# A minibinder at the surface of endoribonuclease YbeY

The target was endoribonuclease YbeY from an Acidobacteriaceae bacterium.

Target sequence: MLSDGSSTVVLFGALPAELKLSRSDKRTLQHFAQSLCAQVAANRPFTCLLAGDRELRRWNLAFLGHDYATDVLSFPGNPRDDQLGEIAISIQRAQAQAAEHGHALLDEIRILMLHGLLHLTGLDHERDLGEMARAENQWRRAFNLPRTLIARAGVRA

Starting binder sequence: MDEEDERYALAREFLEGLIEAVKNNDDDEDAEDERIKEIAYSRLKRLLERVEDGDFEIKVYAP

Computed backbone of the complex, before any changes:
Amino acid sequence: MLSDGSSTVVLFGALPAELKLSRSDKRTLQHFAQSLCAQVAANRPFTCLLAGDRELRRWNLAFLGHDYATDVLSFPGNPRDDQLGEIAISIQRAQAQAAEHGHALLDEIRILMLHGLLHLTGLDHERDLGEMARAENQWRRAFNLPRTLIARAGVRA
Amino acid sequence: MDEEDERYALAREFLEGLIEAVKNNDDDEDAEDERIKEIAYSRLKRLLERVEDGDFEIKVYAP
């Protein structure tokens, strides 16, 4: 049966009606999370929650002391439990960023999920020598995710 | 209220928000969806247990 290997999940909170995802979109995101689990996370499960600005602002303030809605937060799990952890994404921030970058909402959500997952695997662009950025670029190409319109810093120095 | 009590309250609030997200996802139509929700719930309860046990090395990453 597939249940033991399929414990990576995407959960959907109470989303604004204008940003409510179709059943097909939700399945696309579930399948993407499963692919990330297998290919990026070495089959270590994670949970991704899509929520709104209110939730992400509250959690950003509570855990990091920042009183604004951020687009993604990553909550690493207990290493003893073989779970990578949780990712929370604001669908409102994702929509704004998708519009700014000129690509679809679903693509932006997938980009943010990949970013949050790389943090769960232990990468931290605040403390590395470009390792996370390189991994992120590799995986975005592998998953055919759009290149951002502000990728003028794509010069590989 | 001391720092540990505040962190517990914050972790609890986060977990309650995730649990509500599971409850509000009405698209589950089979036992597999219920199993996935139970796994997510179990995992979130373990985070709360870490806070209750005084394990405050919960790291959170911003974008």
């Amino acid at each position: 049966m597939l249940s033991d290997g399929s414990s990576t999940v995407v959960l959907f909170g109470a989303l604004p009606a204008e940003l409510k995802l179709s059943r097909s979109d939700k399945r696309t995101l579930q399948h993407f999370a499963q692919s990330l689990c297998a290919q990026v996370a070495a089959n270590r499960p994670f949970t991704c929650l899509l929520a709104g600005d209110r939730e992400l602002r509250r959690w950003n303030l509570a855990f990091l002391g920042h009183d604004y809605a951020t687009d993604v937060l990553s909550f690493p799990g207990n290493p003893r439990d073989d779970q990578l952890g949780e990712i929370a994404i604001s669908i409102q921030r994702a929509q704004a960023q998708a519009a700014e970058h000129g690509h679809a909402l679903l693509d932006e959500i997938r980009i943010l999920m990949l970013h949050g997952l790389l943090h769960l695997t232990g990468l931290d662009h605040e403390r590395d020598l470009g390792e996370m950025a390189r991994a992120e670029n590799q995986w975005r190409r592998a998953f055919n995710l759009p290149r951002t319109l502000i990728a003028r810093a794509g010069v590989r120095a | 209220m001391d720092e540990e009590d505040e962190r517990y309250a914050l972790a609890r609030e986060f977990l309650e928000g995730l649990i509500e997200a599971v409850k509000n996802n009405d698209d589950d139509e089979d036992a597999e969806d219920e199993r996935i929700k139970e796994i997510a719930y179990s995992r979130l309860k373990r985070l709360l247990e870490r806070v209750e046990d005084g394990d405050f090395e919960i790291k959170v990453y911003a974008p």

All structures and effects on binding were computed predictions, not measurements.

## The binder's tail and second helix

The variant with I to F at position 58 was predicted to keep its affinity. I58, in the binder's C-terminal tail, had no stable partner on the target. The variant could not be placed reliably, so the role of the larger ring was unclear, and the starting design remained the current lead.

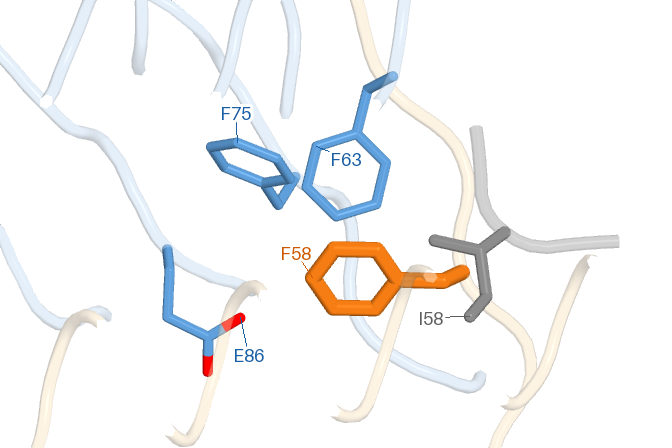
I to F at position 58, with the old side chain in gray, the new one in orange, and target F63, F75 and E86 in blue. Here and below, any dashes link polar atoms that lie close in one sampled model; the text goes by what most predictions agree on, which may be fewer bonds.

For E to K at position 29 with A to S at position 40, the predicted result was parity with the current lead. Loop position 29 made no lasting contact with either charge. In the second helix, A40 had rested on target L11, whereas S40 met target V9. Binder E13 and Y61 lost their packing against target R58 and S74, respectively.

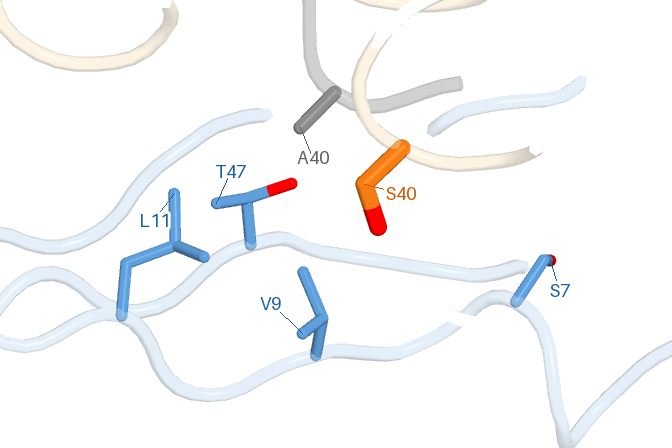
A to S at position 40, with target S7, V9, L11 and T47.

Versus the current lead, the variant with A to V at position 40 and R to P at position 46 was modelled as an equally good binder. V40 also traded target L11 for V9, and proline removed a marginal contact with target D81. Binder L18 and I58 gained packing while P63 lost some. Proline usually strains a helix, but the pair showed no net cost.

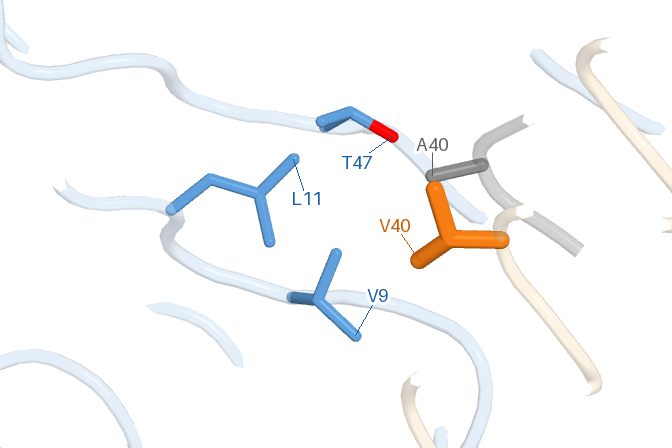
A to V at position 40, with target V9, L11 and T47.

With A to N at position 62, predicted affinity stayed about level with the current lead. Binder A62 had hydrogen-bonded to target H119 through its backbone, which requires no particular side chain. The variant's placement was too uncertain to show whether that bond survived.

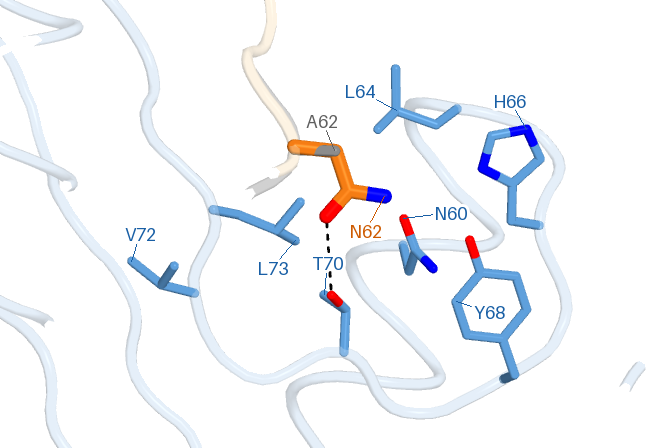
A to N at position 62, with target L64, H66, Y68 and V72.

## The two helices and the tail's backbone pairing

The variant with F to Y at position 14 and D to A at position 27 kept its affinity in the prediction. In the first helix, Y14 lay against target W59, F63 and F75 just as F14 had, suggesting that this aromatic cluster had room for a hydroxyl. In the binder's loop, alanine removed only a glancing contact with target K26.

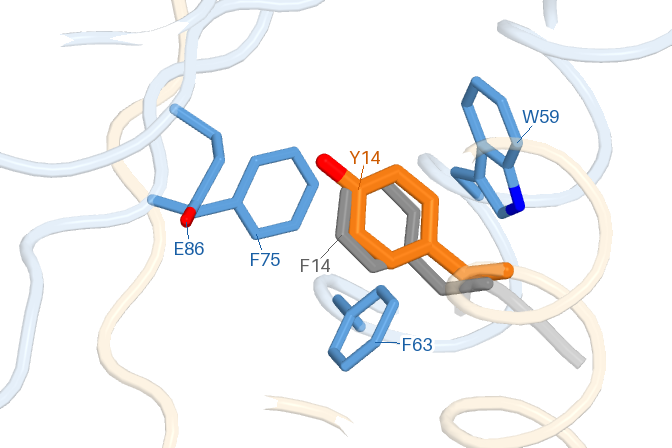
F to Y at position 14, with target W59, F63, F75 and E86.

For E to H at position 32, computed binding was on a par with the current lead. E32, in the second helix, had no persistent target contact for the mutation to disturb. No dependable binding geometry emerged for the histidine variant.

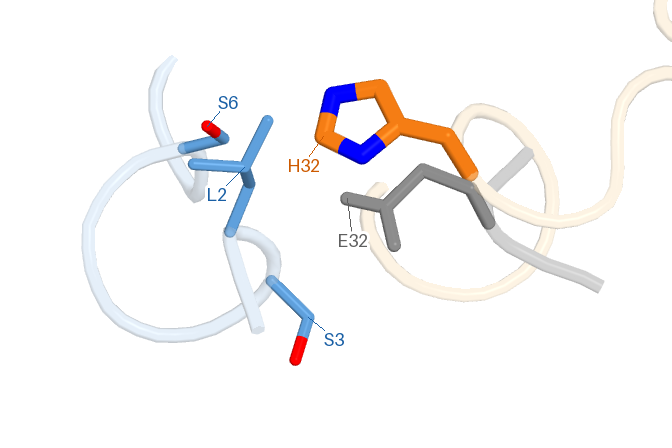
E to H at position 32, with the variant laid onto the earlier design's pose beside target L2, S3 and S6.

The variant with L to N at position 18 and Y to L at position 61 was expected to bind about as well as the current lead. L18 had packed against target L49. Y61 had paired backbone to backbone with target S74 and leaned on target S74, P76, H119 and D124. The variant's position was unresolved, so contacts could not explain why both replacements were tolerated.

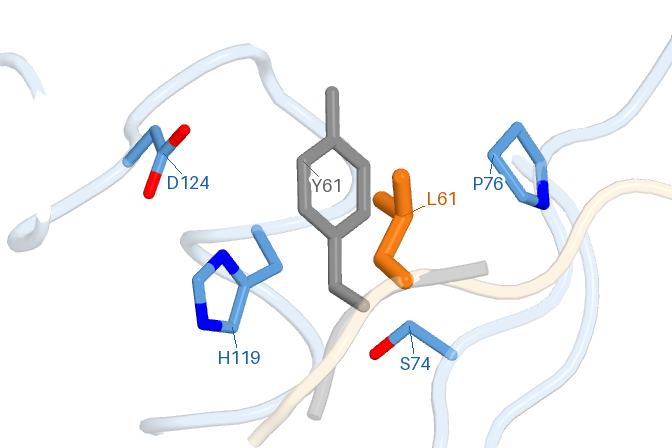
Y to L at position 61, with target S74, P76, H119 and D124.

With A to L at position 11 and R to K at position 43, modelled affinity held level with the current lead. Binder L11 settled on target F63, which alanine had only grazed, while binder F14 lost target F63 and F75, and E13 stopped packing against target R58. K43 retained arginine's hydrogen bond to target Q83 and added bonds to target T47 and the S7 backbone. Gains and losses may have cancelled.

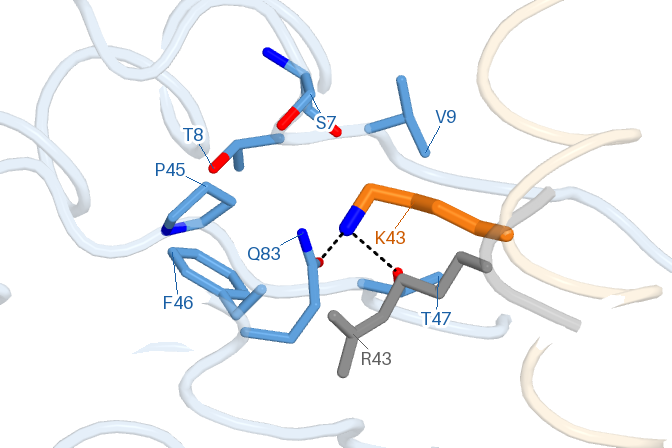
R to K at position 43, with the old binder laid onto the new pose beside target S7, V9, T47 and Q83.

The variant with only F to Y at position 14 was predicted to retain its affinity. Its arrangement against target W59, F63 and F75 was uncertain, but the outcome agreed with the earlier tyrosine variant. No mutation had been carried forward, and the starting design was still the current lead.

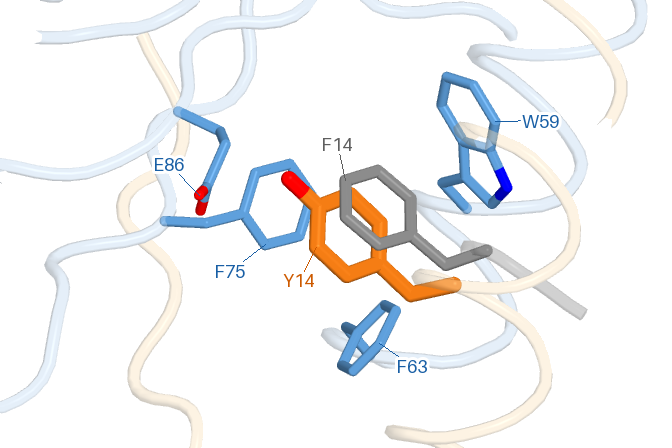
F to Y at position 14, shown beside target W59, F63, F75 and E86.

For D to S at position 33 with Y to I at position 61, the predicted result was a gain over the current lead. Position 33 had no steady contact before or after. I61 preserved the backbone bond to target S74 and the packing on target P76 and H119, but no longer packed against S74 or D124. Binder K59 and P63 also lost packing.

A compact, β-branched residue may have suited the extended backbone, although neither mutation was tested alone. Both were carried forward in the new lead.

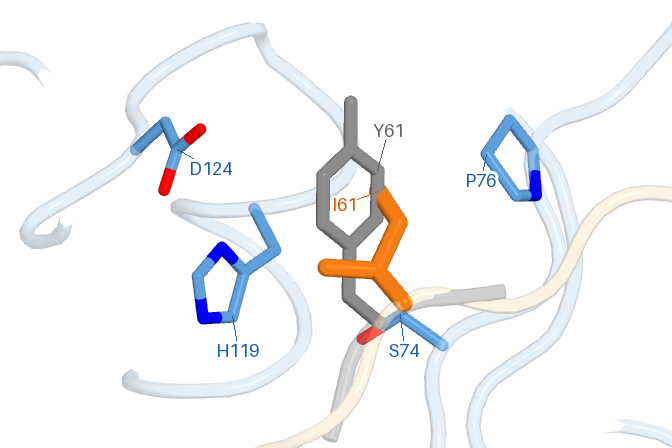
Y to I at position 61, with target S74, P76, H119 and D124.

## The aromatic cluster and the tip of the tail

Versus the current lead, the variant with F to L at position 14 was predicted to be the weaker binder. In this lead, F14 contacted target F63, F75 and E86. The variant had no trustworthy placement, but leucine plausibly covered the aromatic surface less well than a broad, flat ring.

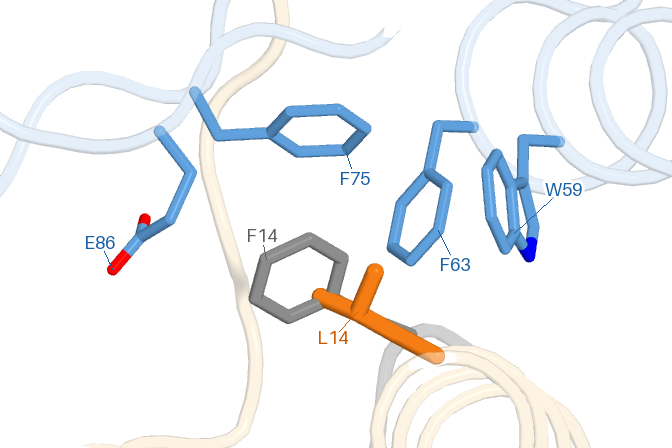
F to L at position 14, with target W59, F63, F75 and E86.

With F to L at position 14 and D to A at position 26, computed affinity sank below the current lead. L14 kept only target F75 of the ring's partners, supporting the idea that it filled the site poorly. A26 gave up faint contacts with target F12, G13, K20 and K26, while binder P63 regained target V72. Leucine alone had already sufficed for a loss.

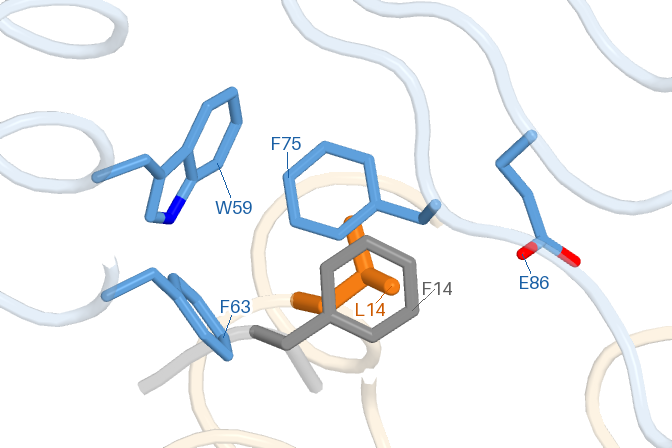
F to L at position 14, shown beside target W59, F63, F75 and E86.

The variant with P to I at position 63 lost affinity in the prediction. The binder's terminal proline had made a backbone hydrogen bond to target H125. Isoleucine packed against target V72 and H115 instead, and the bond from binder A62 to target H119 disappeared too. The added packing, including binder I58 on target F75, apparently did not repay these polar anchors.

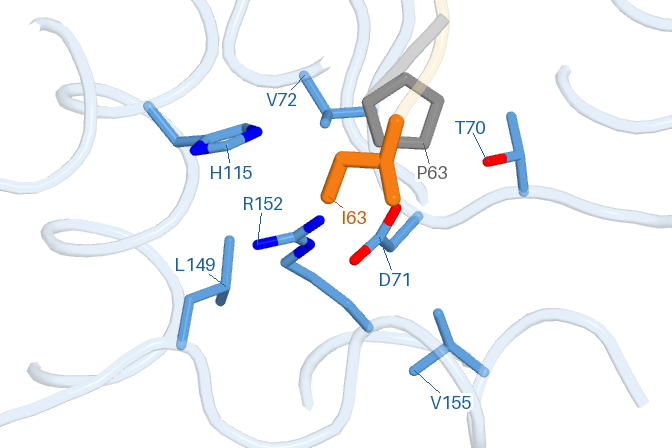
P to I at position 63, with target T70, D71, V72 and H115.

For L to E at position 10 with I to V at position 61, the modelled result was a loss relative to the current lead, which stayed in place. L10 had covered target A62 and F63, and I61 had covered target P76 and H119. A charge on a nonpolar patch or a shorter tail side chain could each have been costly, but no reliable structure was available to support either reading.

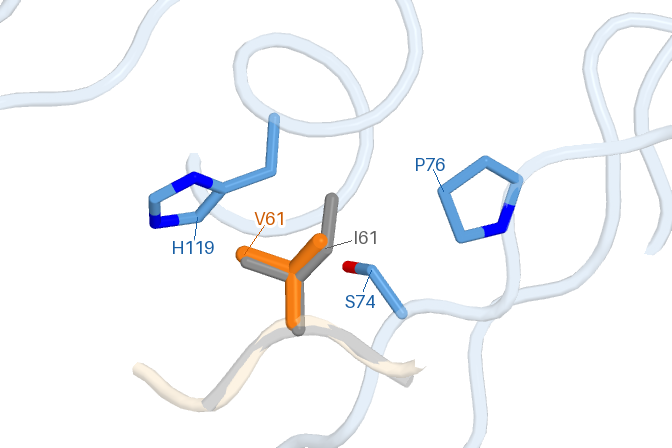
I to V at position 61, with target S74, P76 and H119.

## The second helix and its neighbours

The variant with I to R at position 36 and R to Q at position 43 was predicted to bind more strongly than the current lead. I36 had touched only target V9, whereas the longer arginine also reached target S6, S7 and Q30. Q43 merely brushed target Q83, where R43 had packed, and binder I58 gained target F75.

Arginine's aliphatic stem and polar tip may have suited this largely polar patch, though the two mutations were not separated. Both passed into the new lead.

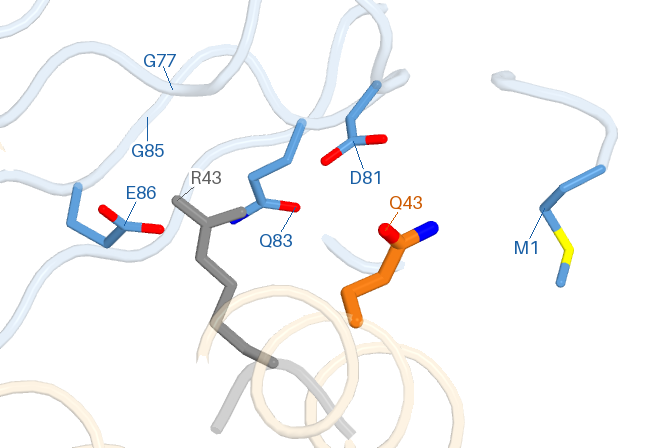
R to Q at position 43, with target G77, D81, Q83 and E86.

With F to Y at position 14 and I to T at position 61, predicted affinity fell far below the current lead. F14 had rested on target W59 and F75, and I61 on target P76 and H119. The new contacts could not be established. Tyrosine had been tolerated in the starting design, so the smaller, more polar threonine was the likelier cause, although a joint effect remained possible.

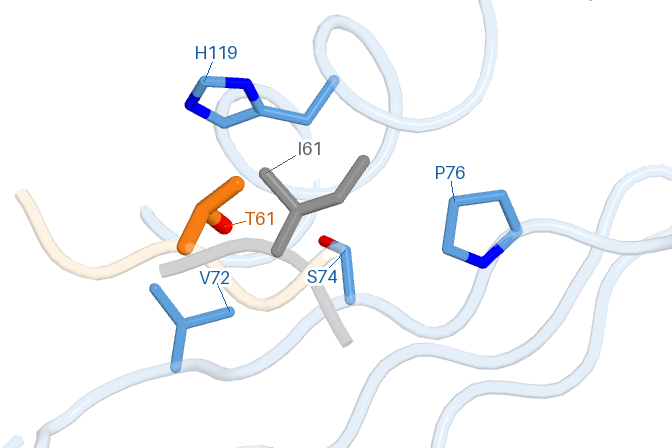
I to T at position 61, with target V72, S74, P76 and H119.

The variant with R to N at position 36 and K to V at position 59 was computed to lose affinity. N36 held target V9 but no longer reached target S6, S7 or Q30. Either residue at position 59 only skimmed target S74, F75 and P76. The lost reach at position 36 therefore seemed the better explanation, despite a new hydrogen bond from binder N25 to the backbone of target F12.

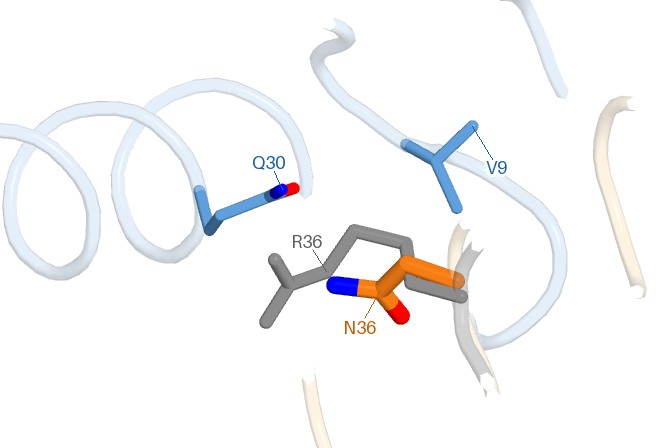
R to N at position 36, with the old binder laid onto the new pose beside target V9 and Q30.

For R to V at position 50, the predicted result was a large gain over the current lead, and the mutation was kept. R50, in the second helix, had formed a salt bridge with target D81, whereas V50 scarcely reached target N78. Elsewhere, binder R36 gained a hydrogen bond to target Q34, Q43 packed against target Q83, and F56 met target P79.

Valine's own contacts did not explain the gain. Removing the long, charged side chain may have let the helix and tail seat better, outweighing the salt bridge.

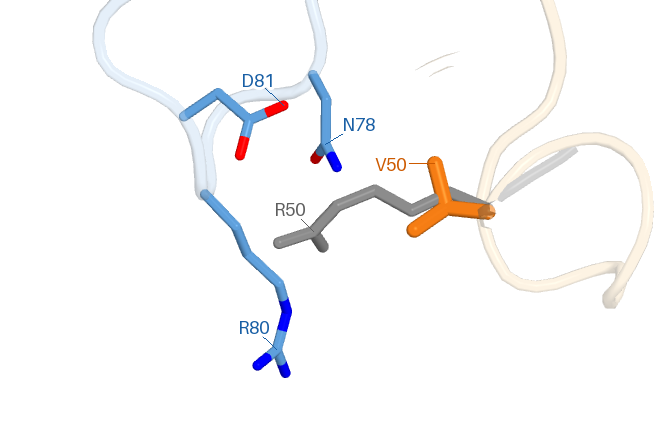
R to V at position 50, with target N78, R80 and D81.

## The interface as a whole

The best design carried D to S at position 33, I to R at position 36, R to Q at position 43, R to V at position 50 and Y to I at position 61. It was predicted to bind far better than the starting design, with a confidently modelled interface.

Final binder sequence: MDEEDERYALAREFLEGLIEAVKNNDDDEDAESERRKEIAYSQLKRLLEVVEDGDFEIKVIAP

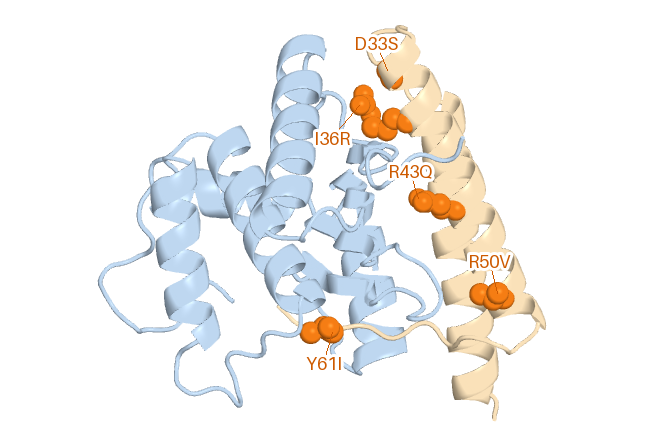
The whole final complex, with the target in pale blue, the binder in pale orange and side chains that differ from the start as orange spheres.

The predictions favored a largely nonpolar face on the first helix. Binder L10 and F14 covered the aromatic patch formed by target W59, F63 and F75, while binder L18, A21 and V22 gathered on target L11. Position 14 preferred an aromatic ring to leucine. Nearby, binder E13, D26 and D28 formed salt bridges with target R58, K26 and R27, respectively, though their value was never isolated.

On the second helix, the favored design had a long arginine at position 36, introduced together with glutamine at 43, and a variant that included the shorter asparagine at 36 fared worse. Valine in place of arginine at position 50 gave the clearest benefit from a single mutation, even at the price of a salt bridge.

In the tail, the predictions favored hydrophobic side chains on a hydrogen-bonded backbone. Binder F56 lay on target P79, I58 and V60 joined the aromatic patch, and the backbones of binder I61, A62 and P63 bonded to target S74, H119 and H125, respectively. Isoleucine was the best-supported choice at position 61, while valine and threonine, each tried only alongside another mutation, looked best avoided. At position 63, the predictions favored keeping proline and the terminal hydrogen bonds over exchanging them for more nonpolar contact.